A nanobody against a DUF4939 domain-containing protein

A tyrosine on one of the target's helices sits where the nanobody's CDR1 and CDR3 meet, offering a ring to lean against and a hydroxyl for hydrogen bonding. The target is a DUF4939 domain-containing protein from Sphaeramia orbicularis, possibly just one domain of it. All structures and binding changes here are computed rather than measured, and reflect how a predictive model judges each variant's interface.

Target: MNQLSVQIAQSSLTQVQVPAQPAEPVPSVSSARVPDEPNIPPPNKYSGNPETCRNFFTQIQLIIEAQPRRFSNDSAKIAYVASLLEGPPLSYFNALLEQESPVARSYSRLCAELKRVYDHPVRGWASGG

Starting nanobody: QWQLVESGGGLVQAGGSLRLSCTASGRTLSVLGDGWYRQTAGNEREWVAFINKNGKADYADSVKGRFTISRDNAKNTVYLQMNSLKPEDTAVYYCARLARDEGEEYGRMYWGQGTPVTVSS

The two are predicted to dock like this:
């Protein structure tokens, strides 16, 4: 005779909940309005100008370093970089994603690859030199 | 070994039209897209338009609705149709190609030597 349905009556012992304020334990304390990281405006989007490539990535790195809670993992950093790409660099990033390249899944490798492509362009008829 | 050659630049009056061409020659493998940039004296190079390998085009805000990028794969040529030209469109226009060389894992950006465009008022 397994009348385990009696267990339902055990959950009615609610008088243990008298201190109702502790029933909402301060998990929200970690979400309380603590002063946030500095609000830094993003740089202009990067569209592949070789002359501004290094400055763009330097600005990105400084913002990431100033906001460590916002940028706690590579996915957050990569999403930020990608949101600031347009034109040819965005198309290149999308091609890396389509290829499932590990470069697109590492912040440091993505930045190094984009700098390699756009900071050091190849000019026509540079054969042999 | 390879070359991007722009042509079609010149002098045009404001409100006029001009069509730039960029023909690629030599060994190319995996073209990811082609684009146009422009540069005025004393200023940084500005992106104008890009067309990816699938034919999707994108434009800088300053030229949307006036410029059209297109590609003729049979001629290995990219075009920039520039309509309703303004004096501020005066610049040297550079063709750029995003491509991967044979056997290369990584892309490279290749540049032409530029073609001047002057839009007189």
């Amino acid at each position: 005779m397994n009348q385990l349905s009696v267990q339902i009556a055990q959950s009615s012992l609610t008088q243990v909940q008298v201190p109702a304020q502790p029933a909402e334990p301060v998990p929200s304390v970690s979400s309380a309005r603590v002063p946030d990281e500095p609000n830094i405006p993003p740089p202009n989007k990067y569209s592949g100008n070789p002359e501004t490539c290094r400055n763009f990535f330097t600005q990105i790195q400084l913002i990431i370093e100033a906001q460590p809670r916002r940028f706690s993992n590579d996915s957050a950093k990569i999403a930020y970089v990608a949101s600031l790409l347009e034109g040819p660099p965005l198309s290149y990033f999308n091609a890396l994603l389509e290829q499932e390249s590990p470069v697109a899944r590492s912040y440091s490798r993505l930045c190094a690859e984009l700098k390699r492509v756009y900071d050091h362009p190849v000019r026509g008829w540079a054969s042999g030199g | 070994q390879w070359q991007l050659v722009e042509s079609g630049g010149g002098l045009v009056q404001a409100g006029g039209s001009l069509r730039l061409s960029c023909t690629a020659s030599g060994r190319t493998l995996s073209v990811l897209g082609d684009g146009w940039y422009r540069q005025t004296a004393g200023n940084e190079r500005e992106w104008v338009a890009f067309i990816n390998k699938n034919g999707k085009a994108d434009y800088a805000d300053s030229v949307k609705g006036r410029f059209t990028i297109s590609r003729d794969n049979a001629k290995n040529t990219v075009y920039l149709q520039m309509n309703s030209l303004k004096p501020e469109d005066t610049a040297v226009y550079y063709c750029a190609r995003l491509a991967r060389d044979e056997g290369e894992e990584y892309g490279r950006m290749y540049w032409g030597q530029g073609t001047p465009v002057t839009v007189s008022s």

Numbering runs sequentially along each chain and follows no antibody scheme. The tyrosine is target Y92, and at the start it touches binder L32 and L98 and bonds to the backbone of binder G107. Nearby, target P88 lies against the binder's aromatic Y37, W47 and F50. CDR3 passes target E113 and R116, then binder M109 and W111 pair backbone to backbone with the target loop around V122. This design is the first incumbent, the best so far, and each variant is built on the incumbent and compared with it.

The first variant, Y106→R in CDR3, leaves predicted affinity about where it was. The binder's tyrosine rests against target E113 and R116, and the arginine does the same. It forms no salt bridge with E113 in this model and brings a positive charge close to R116, so it has no evident advantage. The starting design stays.

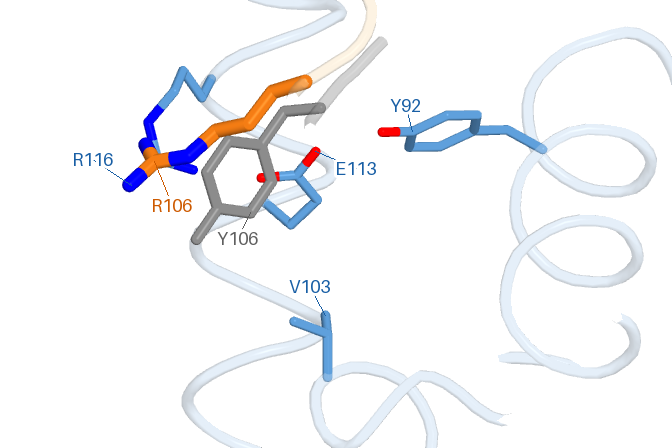
Y106→R is shown beside target E113 and R116, with the old side chain in gray, the new one in orange and target residues in blue. Only one of the repeated predictions is pictured each time, with dashes for its possible hydrogen bonds; the description keeps to bonds found in a majority of the models.

With L98→V + R108→K, both in CDR3, predicted affinity falls. Valine keeps the contact with target Y92 and adds Y118, while lysine still lies against target V122 and relieves the close approach to R116. Elsewhere, however, binder R100 loses its hydrogen bond to target Q99, the G107 backbone loses its bond to target R116, and binder W2 leaves target R123. Those losses may outweigh the gains, though neither edit can be blamed alone. Both are dropped.

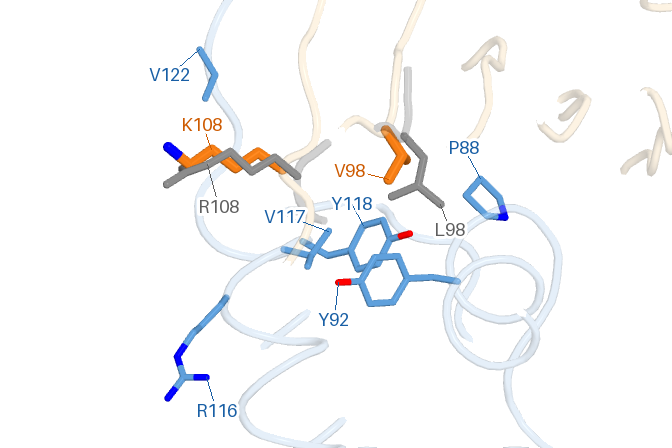
L98→V + R108→K is shown with target Y92, R116, Y118 and V122.

G33→Q + G107→A raises predicted affinity. In CDR1, glycine 33 has no steady contact, whereas glutamine reaches target P88 and hydrogen-bonds to its backbone and to S91. In CDR3, alanine 107 keeps the backbone bond to target R116 but gives up the one to Y92. Binder L98 and M109 also gain contact with target V117, and binder F50 with target G87, while binder W2 comes away from the target's V122 loop. Filling the space beside P88 is a plausible cause, but the edits are not separated. This variant becomes the incumbent.

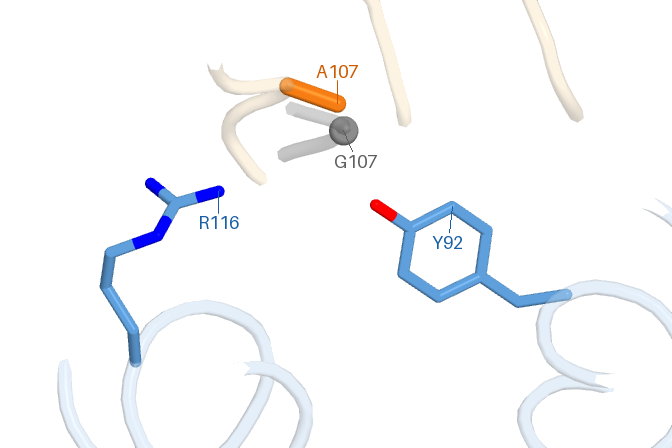
G107→A is shown with target Y92 and R116.

Predicted affinity falls with L98→N. Leucine sits against target Y92 and V117, whereas asparagine only grazes these and Y118, and the backbone bond from binder A107 to target R116 disappears. A polar amide is probably a poor partner for this largely nonpolar patch. The incumbent keeps its leucine.

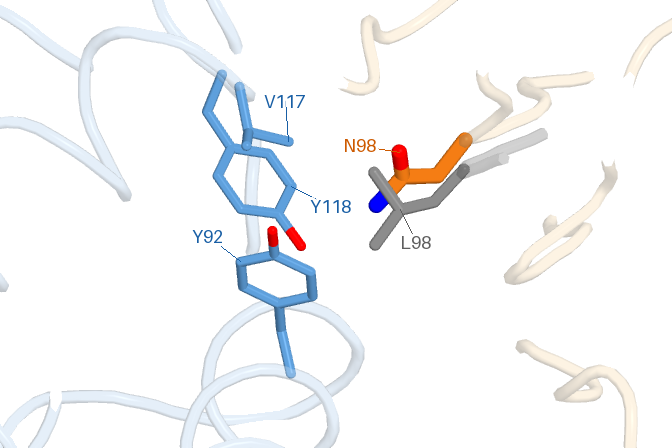
L98→N is shown with target Y92, V117 and Y118.

For F50→Y + L98→I, predicted affinity falls sharply. The local contacts hardly explain it: the CDR2 tyrosine covers target G87, P88 and S91 just as phenylalanine does, and isoleucine retains target Y92 and V117 while adding Y118. Binder A107 again loses its bond to target R116. The added hydroxyl may be awkward to bury, or the β-branched isoleucine may shift CDR3, and the pair cannot tell us which. Neither edit is kept.

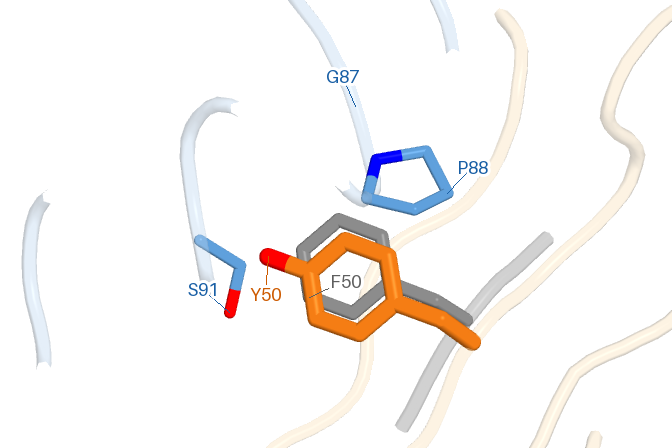
F50→Y is shown with target G87, P88 and S91.

N52→L, in CDR2, makes no appreciable difference to predicted affinity. Asparagine and leucine both merely brush target S91, so the more hydrophobic side chain seems to find little to bury itself against. The incumbent is unchanged.

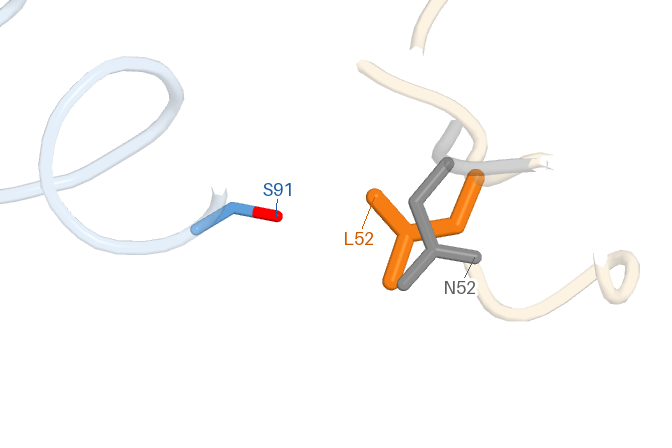
N52→L is shown next to target S91.

Under F50→W + N52→E, predicted affinity falls. Tryptophan stays on target G87 and P88 but loses S91, which the glutamate only skims, and binder Q113 parts from target W125. The larger ring may fit this surface less well, or a charge without a partner may be costly at the rim. Both edits are set aside.

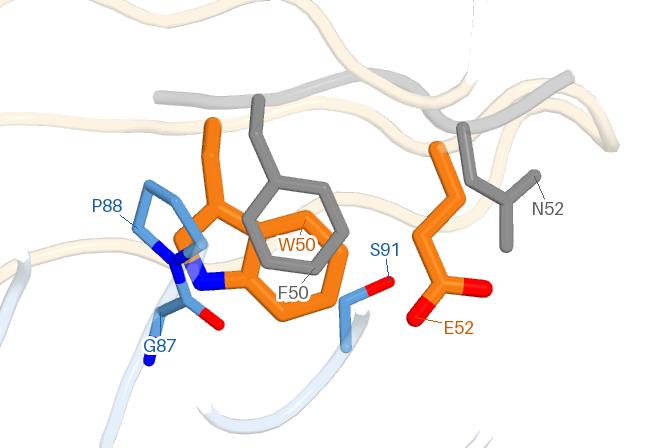
F50→W + N52→E is shown with target G87, P88 and S91.

Y106→R is now made in the presence of Q33 and A107, and predicted affinity rises. In this incumbent the tyrosine contacts only target R116. Arginine preserves that contact and forms a salt bridge with target E113, which apparently more than pays for the like charge of R116 nearby. The same edit makes no such bridge in the starting design, suggesting that its value depends on how the surrounding residues position the loop. R106 joins the incumbent.

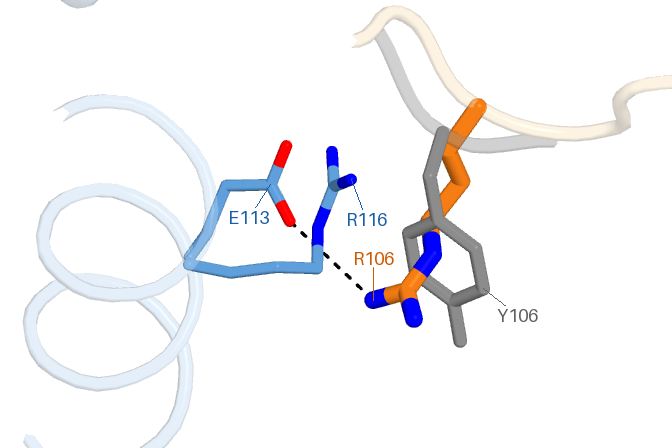
Y106→R is shown with target E113 and R116.

Predicted affinity holds level with L29→F. Neither side chain at this CDR1 position makes lasting contact with the target, so the ring adds nothing visible to the interface. The edit is not carried forward.

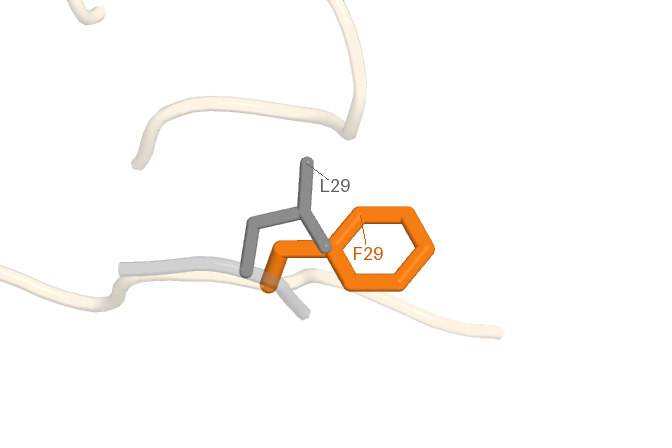
L29→F is shown with no target residue close enough to draw.

With Q33→I, predicted affinity rises. In the incumbent, glutamine touches target P88 and hydrogen-bonds to its backbone. Isoleucine gives up that bond but spreads across target P88, S91 and Y92. The inference is that nonpolar bulk between the proline and the tyrosine is worth more than a polar bond that must compete with water. This variant takes over as the incumbent.

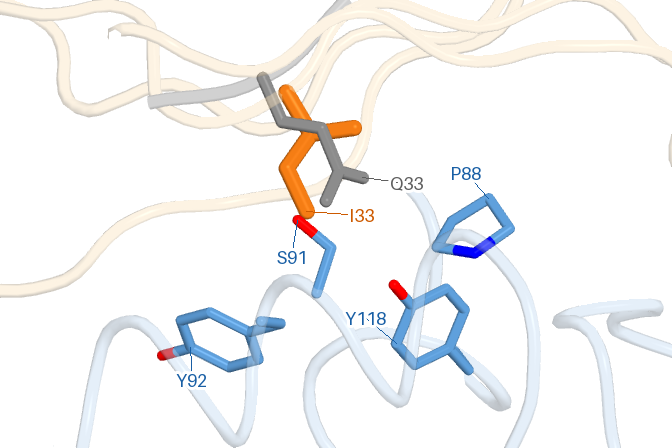
Q33→I is shown with target P88, S91, Y92 and Y118.

L98→Y brings a steep fall in predicted affinity. At first sight the tyrosine does more than leucine, staying against target Y92 and V117 and adding hydrogen bonds to Y92 and R116. But binder L32 loses its hold on target Y92, and binder R45 ends up near the like charge of target R123. The ring may be too large for the space and disturb its neighbours, a cost the new bonds do not appear to cover. Leucine stays.

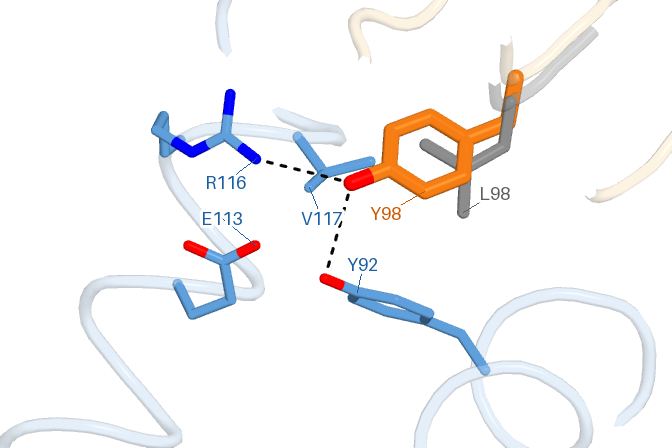
L98→Y is shown with target Y92, E113, R116 and V117.

After L32→F + R106→G, predicted affinity falls a long way. The CDR1 phenylalanine extends leucine's contact with target Y92 to A95 and Q99. Glycine, however, forfeits the salt bridge to target E113 and scarcely reaches R116. Binder E44 also loses target T52, and binder R108 loses target V122. Removing the arginine and loosening CDR3 is a likely cause, although a cost from the phenylalanine cannot be excluded. The incumbent stands.

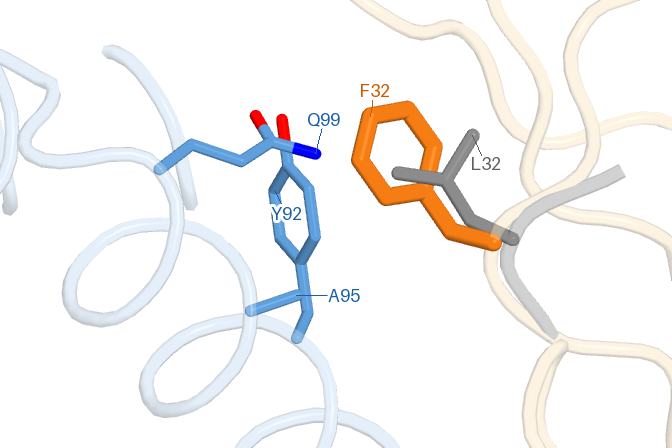
L32→F is shown with target Y92, A95 and Q99.

R106→Y restores the starting residue, and predicted affinity falls. Tyrosine still leans on target R116 but cannot replace the salt bridge to E113, and binder R45 moves close to target R123. Because this edit comes alone, it supports the idea that the charge pair matters in this background. Arginine is retained.

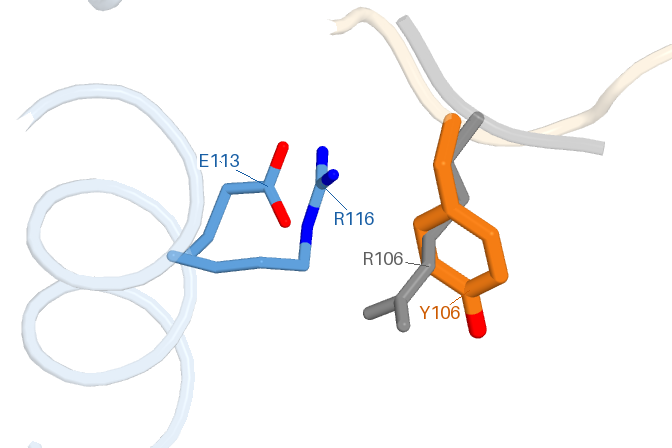
R106→Y is shown with target E113 and R116.

Predicted affinity falls heavily with N52→Y + M109→Q. The CDR2 tyrosine finds target A95. In CDR3, glutamine keeps methionine's contacts with target V117, Y118 and P121, along with the backbone pairing to V122. Binder R45 still touches target N49 but no longer bonds to it. So little changes that the contacts do not account for the size of the drop. Placing an amide among nonpolar neighbours is a reasonable suspect, but that edit is not tested alone. Neither is adopted.

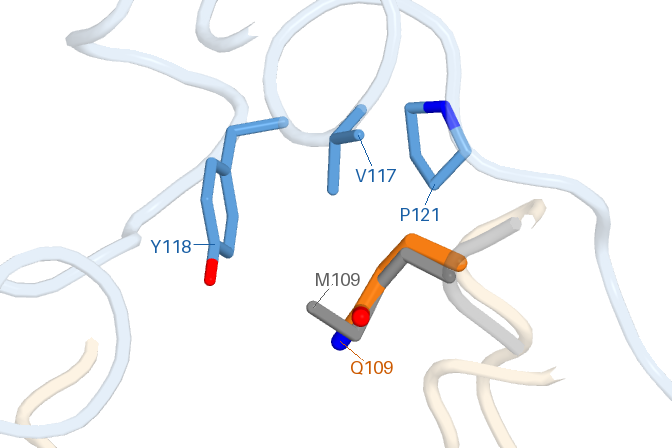
M109→Q is shown with target V117, Y118 and P121.

F50→P lowers predicted affinity sharply. Proline remains near target G87 and P88 but does not reach S91 as phenylalanine does. Binder I33 also loses target P88, and binder R106 loses its salt bridge to target E113. Proline removes both the aromatic surface and a backbone NH, so it may distort the strand and change how the whole nanobody sits. The incumbent keeps F50.

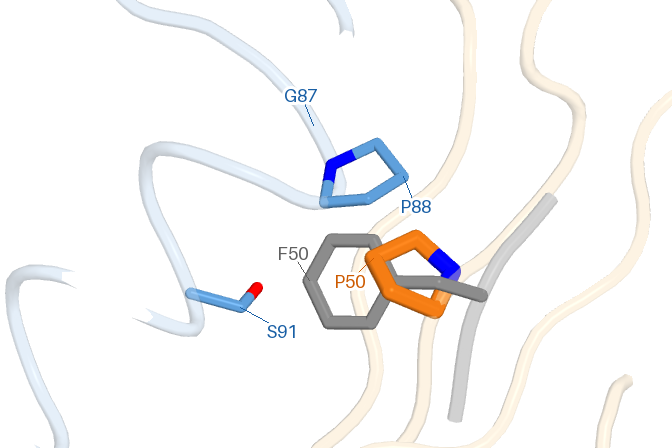
F50→P is shown with target G87, P88 and S91.

The best design overall is the incumbent established by Q33→I, which differs from the start by G33→I + Y106→R + G107→A. Its predicted affinity is far higher than the starting design's, and its interface is modelled with confidence.

Final nanobody: QWQLVESGGGLVQAGGSLRLSCTASGRTLSVLIDGWYRQTAGNEREWVAFINKNGKADYADSVKGRFTISRDNAKNTVYLQMNSLKPEDTAVYYCARLARDEGEERARMYWGQGTPVTVSS

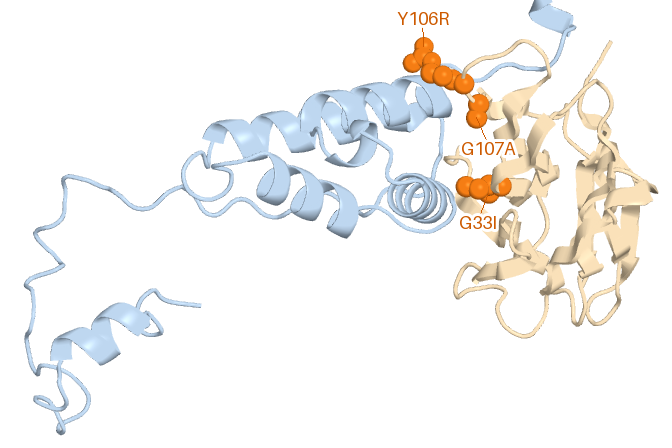
The whole final complex is shown with the target in pale blue, the binder in pale orange and the side chains that differ from the start as orange spheres.

The predictions favor a binder that covers target P88, S91, Y92 and V117 with closely fitting nonpolar side chains. That means isoleucine at binder position 33, phenylalanine at 50 and leucine at 98, with binder L32 alongside target Y92. At binder position 106 they favor arginine, provided it can bridge to target E113. Binder A107 holds a backbone bond to target R116, although the alanine's own contribution is never isolated. Binder M109 lies against target V117, Y118 and P121 and, with framework W111, pairs with the backbone of target V122, while framework Y37 and W47 cover the surface around target S47.

The predictions disfavor a small polar residue or a bulky ring at binder position 98, proline at 50, and loss of the salt bridge at 106. Larger aromatics at 50, β-branched residues at 98 and glutamine at 109 also fare poorly, though only in paired edits. The single edits at binder positions 29 and 52 change little, so predicted affinity is better served by fitting the nonpolar surface around target Y92 and pairing a positive charge with target E113.